Minibinder variants against indolepyruvate oxidoreductase subunit beta

Target, indolepyruvate oxidoreductase subunit beta from the Terrabacteria group: MTKNILLTGIGGQGTITASKLLTIGLMSEGYDVKMSEVHGMSQREGQVLTHLRYGDKVYSPVVPQGEADIIMGFEELEVLRNIDYLREDGVVVLNTARFNPIGVLSGKDKYPENTKELIEARAGKVYAFDASEEAKKLGNQKVMNIILLGTIIKKMNLEEIDWDKIIEENVKEKFIEINKKALRVGIELV

Starting minibinder, 86 residues: MNIDVLVIIELEIGDFEEAHKKYDELYDKLEEIIEENYKEFEEEGLTELVREYEVELSNGLKLLATLRIYIEDGKPKGTITLVKIN

The site centred on the target strand from M35 to G40, the following loop bearing M41 and R44, a helix presenting I16, S19 and K20, and a loop containing P61. The binder's first strand paired with the target, its V5, V7 and I9 making backbone hydrogen bonds to target M41, H39 and E37 respectively, while its first helix lay alongside.

All structures and binding changes described here were computed, and none was measured. Each mutant was made from and compared with the template, the best design up to that point.

1. For L6Y with D28E, the model expected binding to fall. In the template, L6 lay against target V38 and D28 formed a salt bridge with target R44. The mutant could not be placed reliably, so its contacts could not show whether the bulkier ring or the longer acid was responsible. Neither was kept.

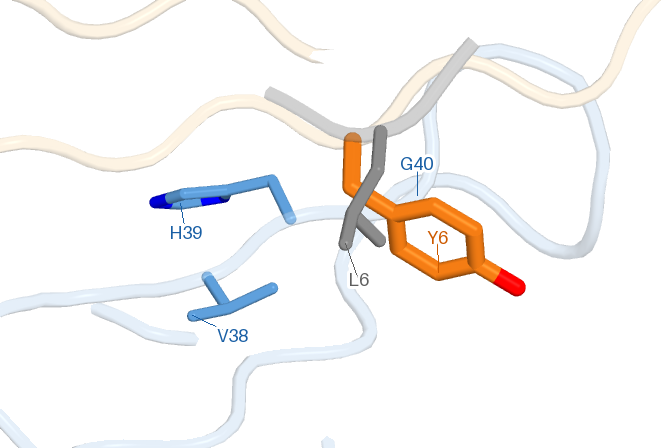
L6Y near target V38, H39 and G40, with the old side chain gray, the new one orange and target residues blue. Dashes in these pictures mark polar contacts in a single prediction; the discussion ignores those that don't recur across predictions.

2. Carrying V7H and L30W, the binder was predicted to interact far more weakly than the template. V7 had rested against target H39 and M41, and L30 had met the same methionine from the binder's helix. No dependable pose emerged. Two larger rings may have crowded the space around target M41, and both were dropped.

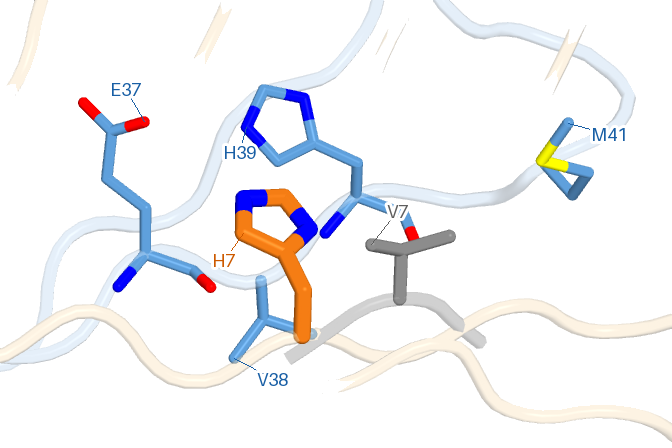
V7H, laid onto the template's pose, with target E37, V38, H39 and M41.

3. With L6F and V7P built in, the binder was expected to be a far looser partner. The original residues had covered target V38, H39 and M41, but the mutant's position was uncertain. Proline lacks the amide hydrogen used in strand pairing, so it plausibly disrupted the backbone bond to target H39, although L6F may also have contributed. The template stood.

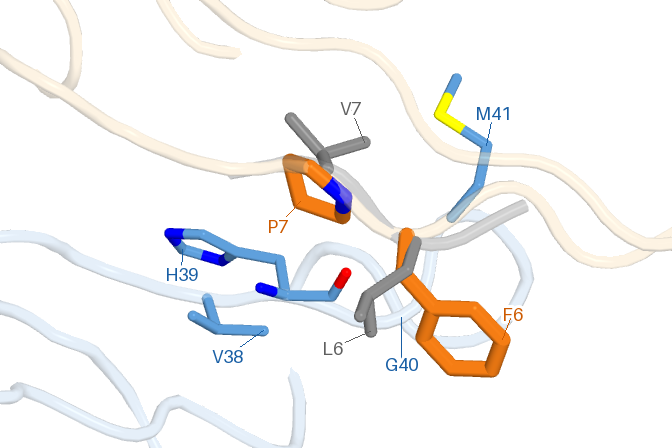
V7P and L6F, laid onto the template's pose, with target V38, H39, G40 and M41.

4. For V7I with I13L, the model predicted a drop in binding. The pose shifted: binder residue 13 left target I16, S19, K20 and M35 for I24 and M27. The strand pairing slid by two residues, so that binder V5 bonded to target H39 and binder I7 to target E37. Both substitutions preserved hydrophobicity, which suggested that side-chain shape helped set the register. They were discarded.

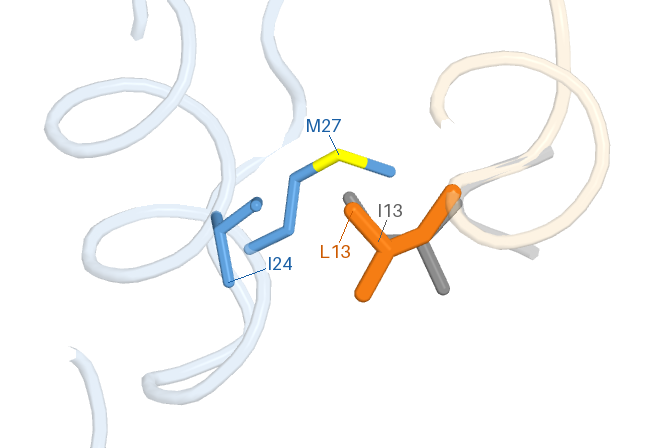
I13L beside target I24 and M27, with the old binder laid onto the new pose.

5. Carrying Y23K and Y27Q, the binder formed a stronger predicted interaction than the template. Y23 had hydrogen-bonded to target E37, whereas K23 found no lasting partner. Y27 had bonded to target H39 and leaned on H39, M41 and R44, whereas Q27 met only M41. The salt bridges from binder D28 and E31 to target R44 also disappeared. These losses did not explain the gain, though a lysine near target E37 may have improved the charge balance. This mutant became the template.

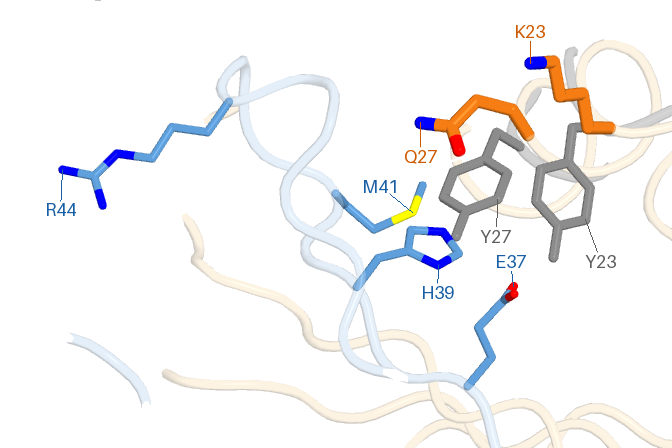
Y27Q and Y23K with target E37, H39, M41 and R44.

6. For F16M with Q27F, binding was expected to rise. Binder M16 kept the phenylalanine's contacts with target M35, S36 and E37 and added target I16, while F27 spread from target M41 onto H39 and R44. Binder I9 replaced V7 against the side of target H39, H20 settled against target E37, and K23 bonded to the backbone of target R44. A flexible chain at 16 and a nonpolar ring at 27 probably fitted these surfaces better, though their effects were not separated. Both were carried forward.

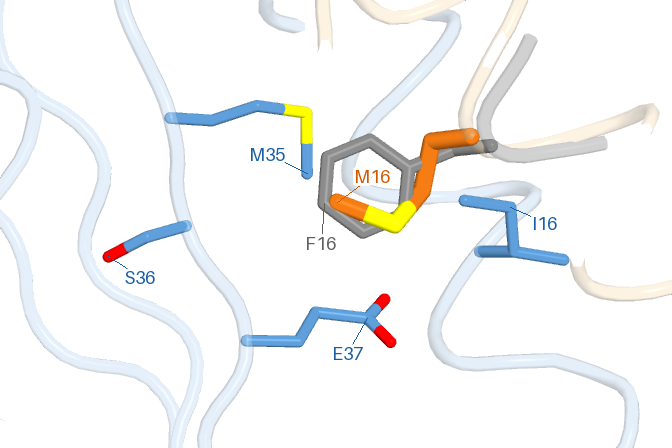
F16M with target I16, M35, S36 and E37.

7. Introducing E17R and I34L gave the target a looser partner, according to the model. E17 had formed a salt bridge with target K20, and R17 put a positive charge beside that lysine instead. L34 still touched target M41, as I34 had, but binder M16 lost target M35 and S36. Charge repulsion seemed the likelier cause, and the template was retained.

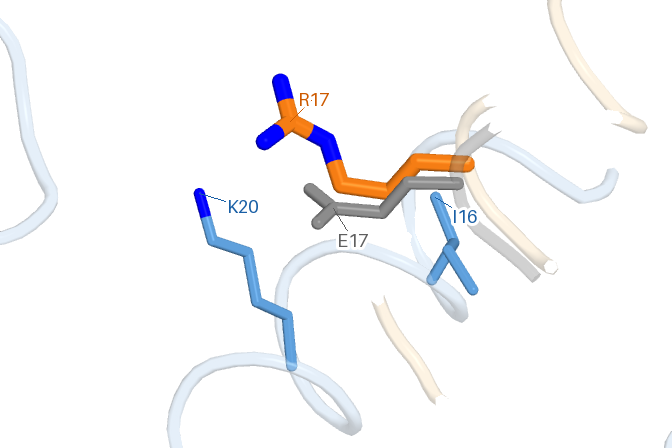
E17R with target I16 and K20.

8. With I13P and F27Y, the computed interaction was far weaker than the template's. Binder residue 13 kept target T23 and M35 but traded I16 and K20 for M27 and V33, and binder M16 lost target I16 and S36. Y27 added a hydrogen bond to target H39, while binder E12 gained a salt bridge to target K34 but approached the like charge of target D32. Proline may have unseated this end of the binder's helix, at a cost the new bonds could not repay. Neither substitution was kept.

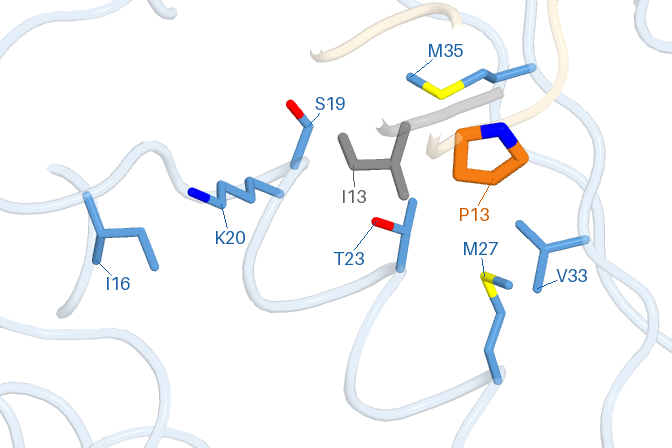
I13P with target I16, S19, K20, T23, M27, V33 and M35.

9. For L6E with M16I, the model expected binding to decline. E6 still lay against target V38, but brought a charge to a nonpolar contact. Isoleucine at binder position 16 reached only target M35, giving up target I16, S36 and E37, perhaps because a branched chain could not extend as methionine had. The template was unchanged.

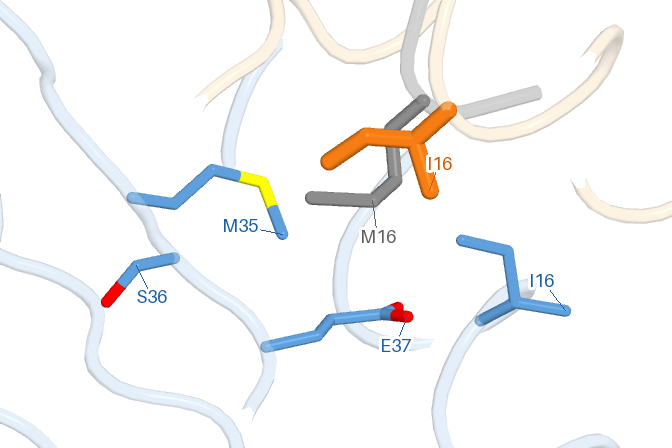
M16I with target I16, M35, S36 and E37.

10. Carrying I8R and E10M, the binder was predicted to hold the target more strongly than the template did. I8 had touched only target V38; R8 kept that contact, extended to target S36 and V62, and hydrogen-bonded to the serine. M10 retained target P61 but not the glutamate's contact with target S36. Binder L6 left target V38, and K23 and F27 left target R44. Arginine's long stem and polar tip apparently suited this mixed surface, though removing the acid at 10 may also have helped. This mutant became the template.

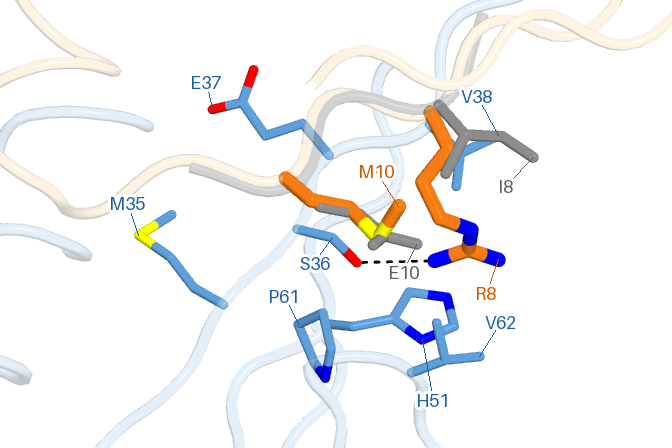
I8R and E10M with target residues including S36, V38, P61 and V62.

11. With M10F and H20T engineered in, the target was expected to find the binder a looser partner. F10 added target S36 and V62 to the contact with P61. However, binder H20 had lain against target I16 and E37 and hydrogen-bonded to the latter, whereas T20 only grazed target I16. Losing the histidine probably outweighed any benefit from the ring, and the pair was set aside.

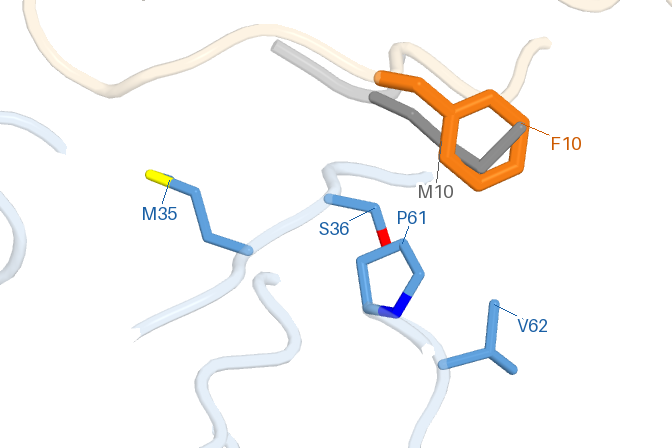
M10F with target M35, S36, P61 and V62.

12. For M10Q with E31Y, the model expected binding to hold roughly level. Q10 sat against target P61 as methionine had. E31 had touched target M41 and formed a salt bridge with target R44, while Y31 merely brushed target M41 and Q43. Unless opposing effects cancelled, neither the methionine nor that salt bridge appeared essential. The template stayed in place.

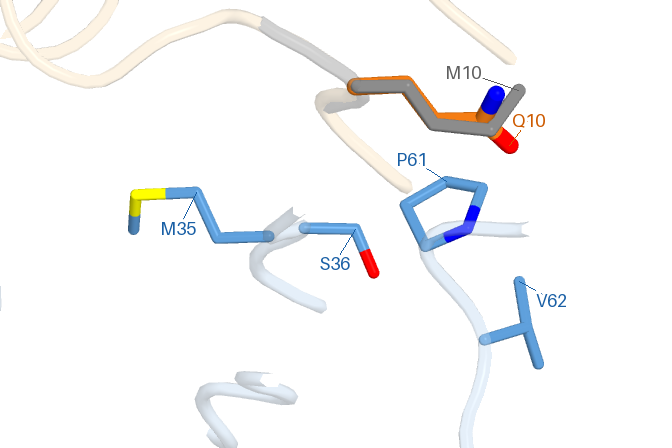
M10Q with target M35, S36, P61 and V62.

13. Carrying M16H and E17Q, the binder made a weaker modelled interaction than the template. H16 bonded to the backbone of target M35 and still touched target S36, but lost target I16 and E37. Neutral Q17 gave up the salt bridge to target K20, and binder I13 lost target S19, K20 and M35 while gaining M27. The new hydrogen bond seemed a poor exchange for this hold on the target helix, and neither substitution was retained.

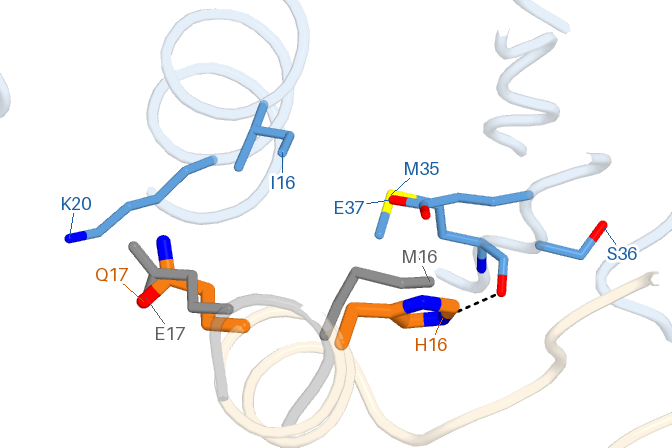
M16H and E17Q with target I16, K20, M35, S36 and E37.

14. Introducing R8E and M16I was predicted to make the binder a far looser partner. E8 only skimmed target E37 and V38, losing arginine's bond to target S36 and its reach to V62. Isoleucine at 16 kept target M35 and E37 but lost target I16 and S36. Binder L6 regained target V38, while H20 no longer packed against target E37. M16I had now appeared in two weaker predictions, and the larger fall here suggested an added cost from R8E. Both were dropped.

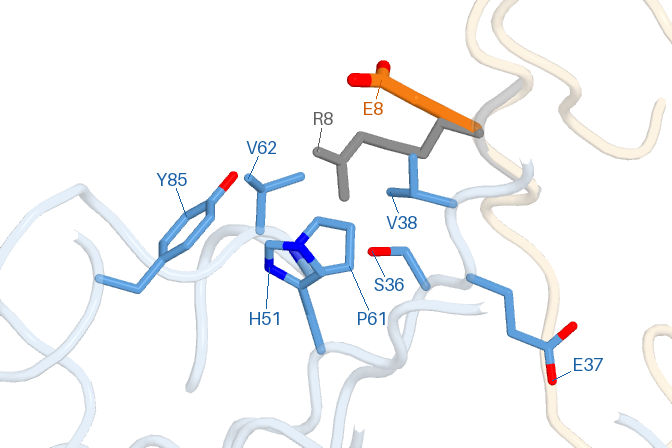
R8E with target S36, E37, V38, H51, P61, V62 and Y85.

15. For V7S with R8K, the model expected binding to fall sharply. S7 preserved the backbone bond to target H39 and the contact with M41, though serine offered less nonpolar surface. K8 kept the positive charge but lost target S36 and V62, scarcely reaching E37 and V38. Binder L6 regained target V38, and L30 replaced E31 against target M41. Charge alone may therefore have been insufficient at 8, although V7S could have shared the blame. The template stood.

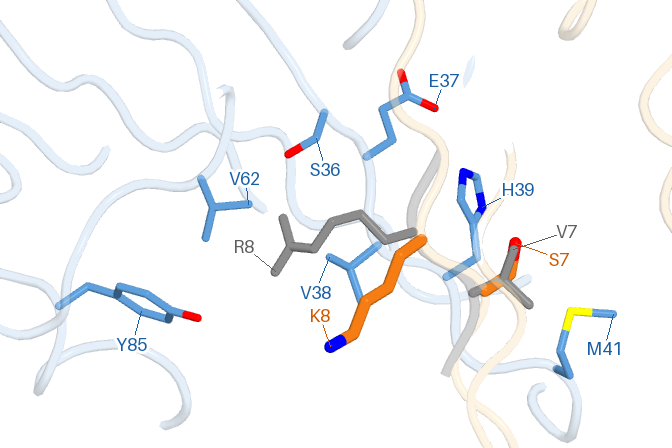
R8K and V7S with target residues including S36, V38, H39, M41 and V62.

16. With I9V and L30P, the predicted interaction was far weaker than the template's. I9 had paired with the backbone of target E37 and rested on target H39, while L30 had only light contact with target M41. The mutant gave no trustworthy pose. A proline within the binder's helix probably disturbed the fold, though shortening residue 9 could also have mattered. Neither was kept.

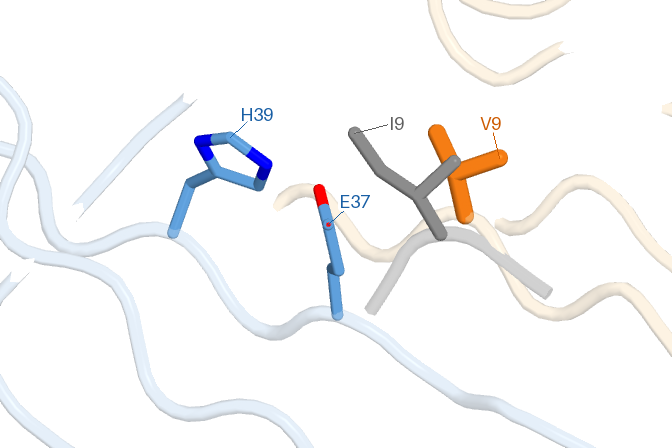
I9V with target E37 and H39.

The best design overall was mutant 10, which carried I8R, E10M, F16M, Y23K and Y27F relative to the start. It was predicted to bind far better than the starting design, and its interface was modelled with confidence.

Final sequence: MNIDVLVRIMLEIGDMEEAHKKKDELFDKLEEIIEENYKEFEEEGLTELVREYEVELSNGLKLLATLRIYIEDGKPKGTITLVKIN

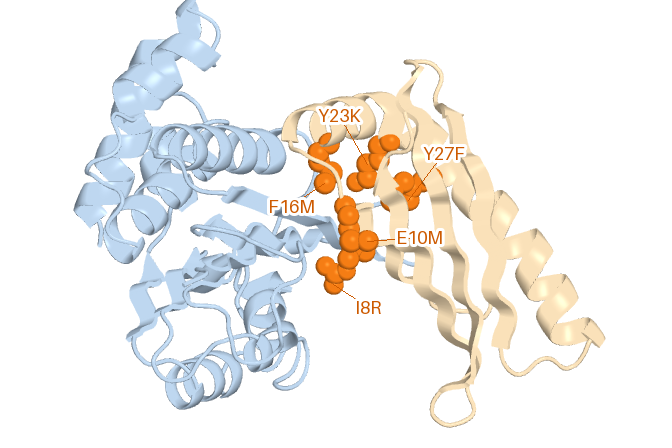
The final complex, with the target pale blue, the binder pale orange and side chains that differ from the start as orange spheres.

The predictions favored a binder strand paired through positions 5, 7 and 9 with target M41, H39 and E37, carrying valine, valine and isoleucine. They favored arginine at 8, spanning target S36, V38 and V62, while position 10 appeared to accept either methionine or glutamine against target P61.

Along the binder's helix, the preferred set was isoleucine at 13 and methionine at 16 against target I16 and M35, glutamate at 17 opposite target K20, and histidine at 20 bonded to target E37. Phenylalanine at 27 and isoleucine at 34 gave target M41 nonpolar cover. Acids at 28 and 31 paired with target R44 but seemed less important, and lysine at 23 had no steady contact in the final complex.

The predictions disfavored mutants with proline in the pairing strand or interface helix, a positive charge facing target K20, lysine or glutamate at 8, isoleucine or histidine at 16, or threonine at 20. Every mutant that altered L6 or V7 also ranked lower, and even conservative changes could shift the strand register. Because substitutions were always made in pairs, each single-position preference remained an inference.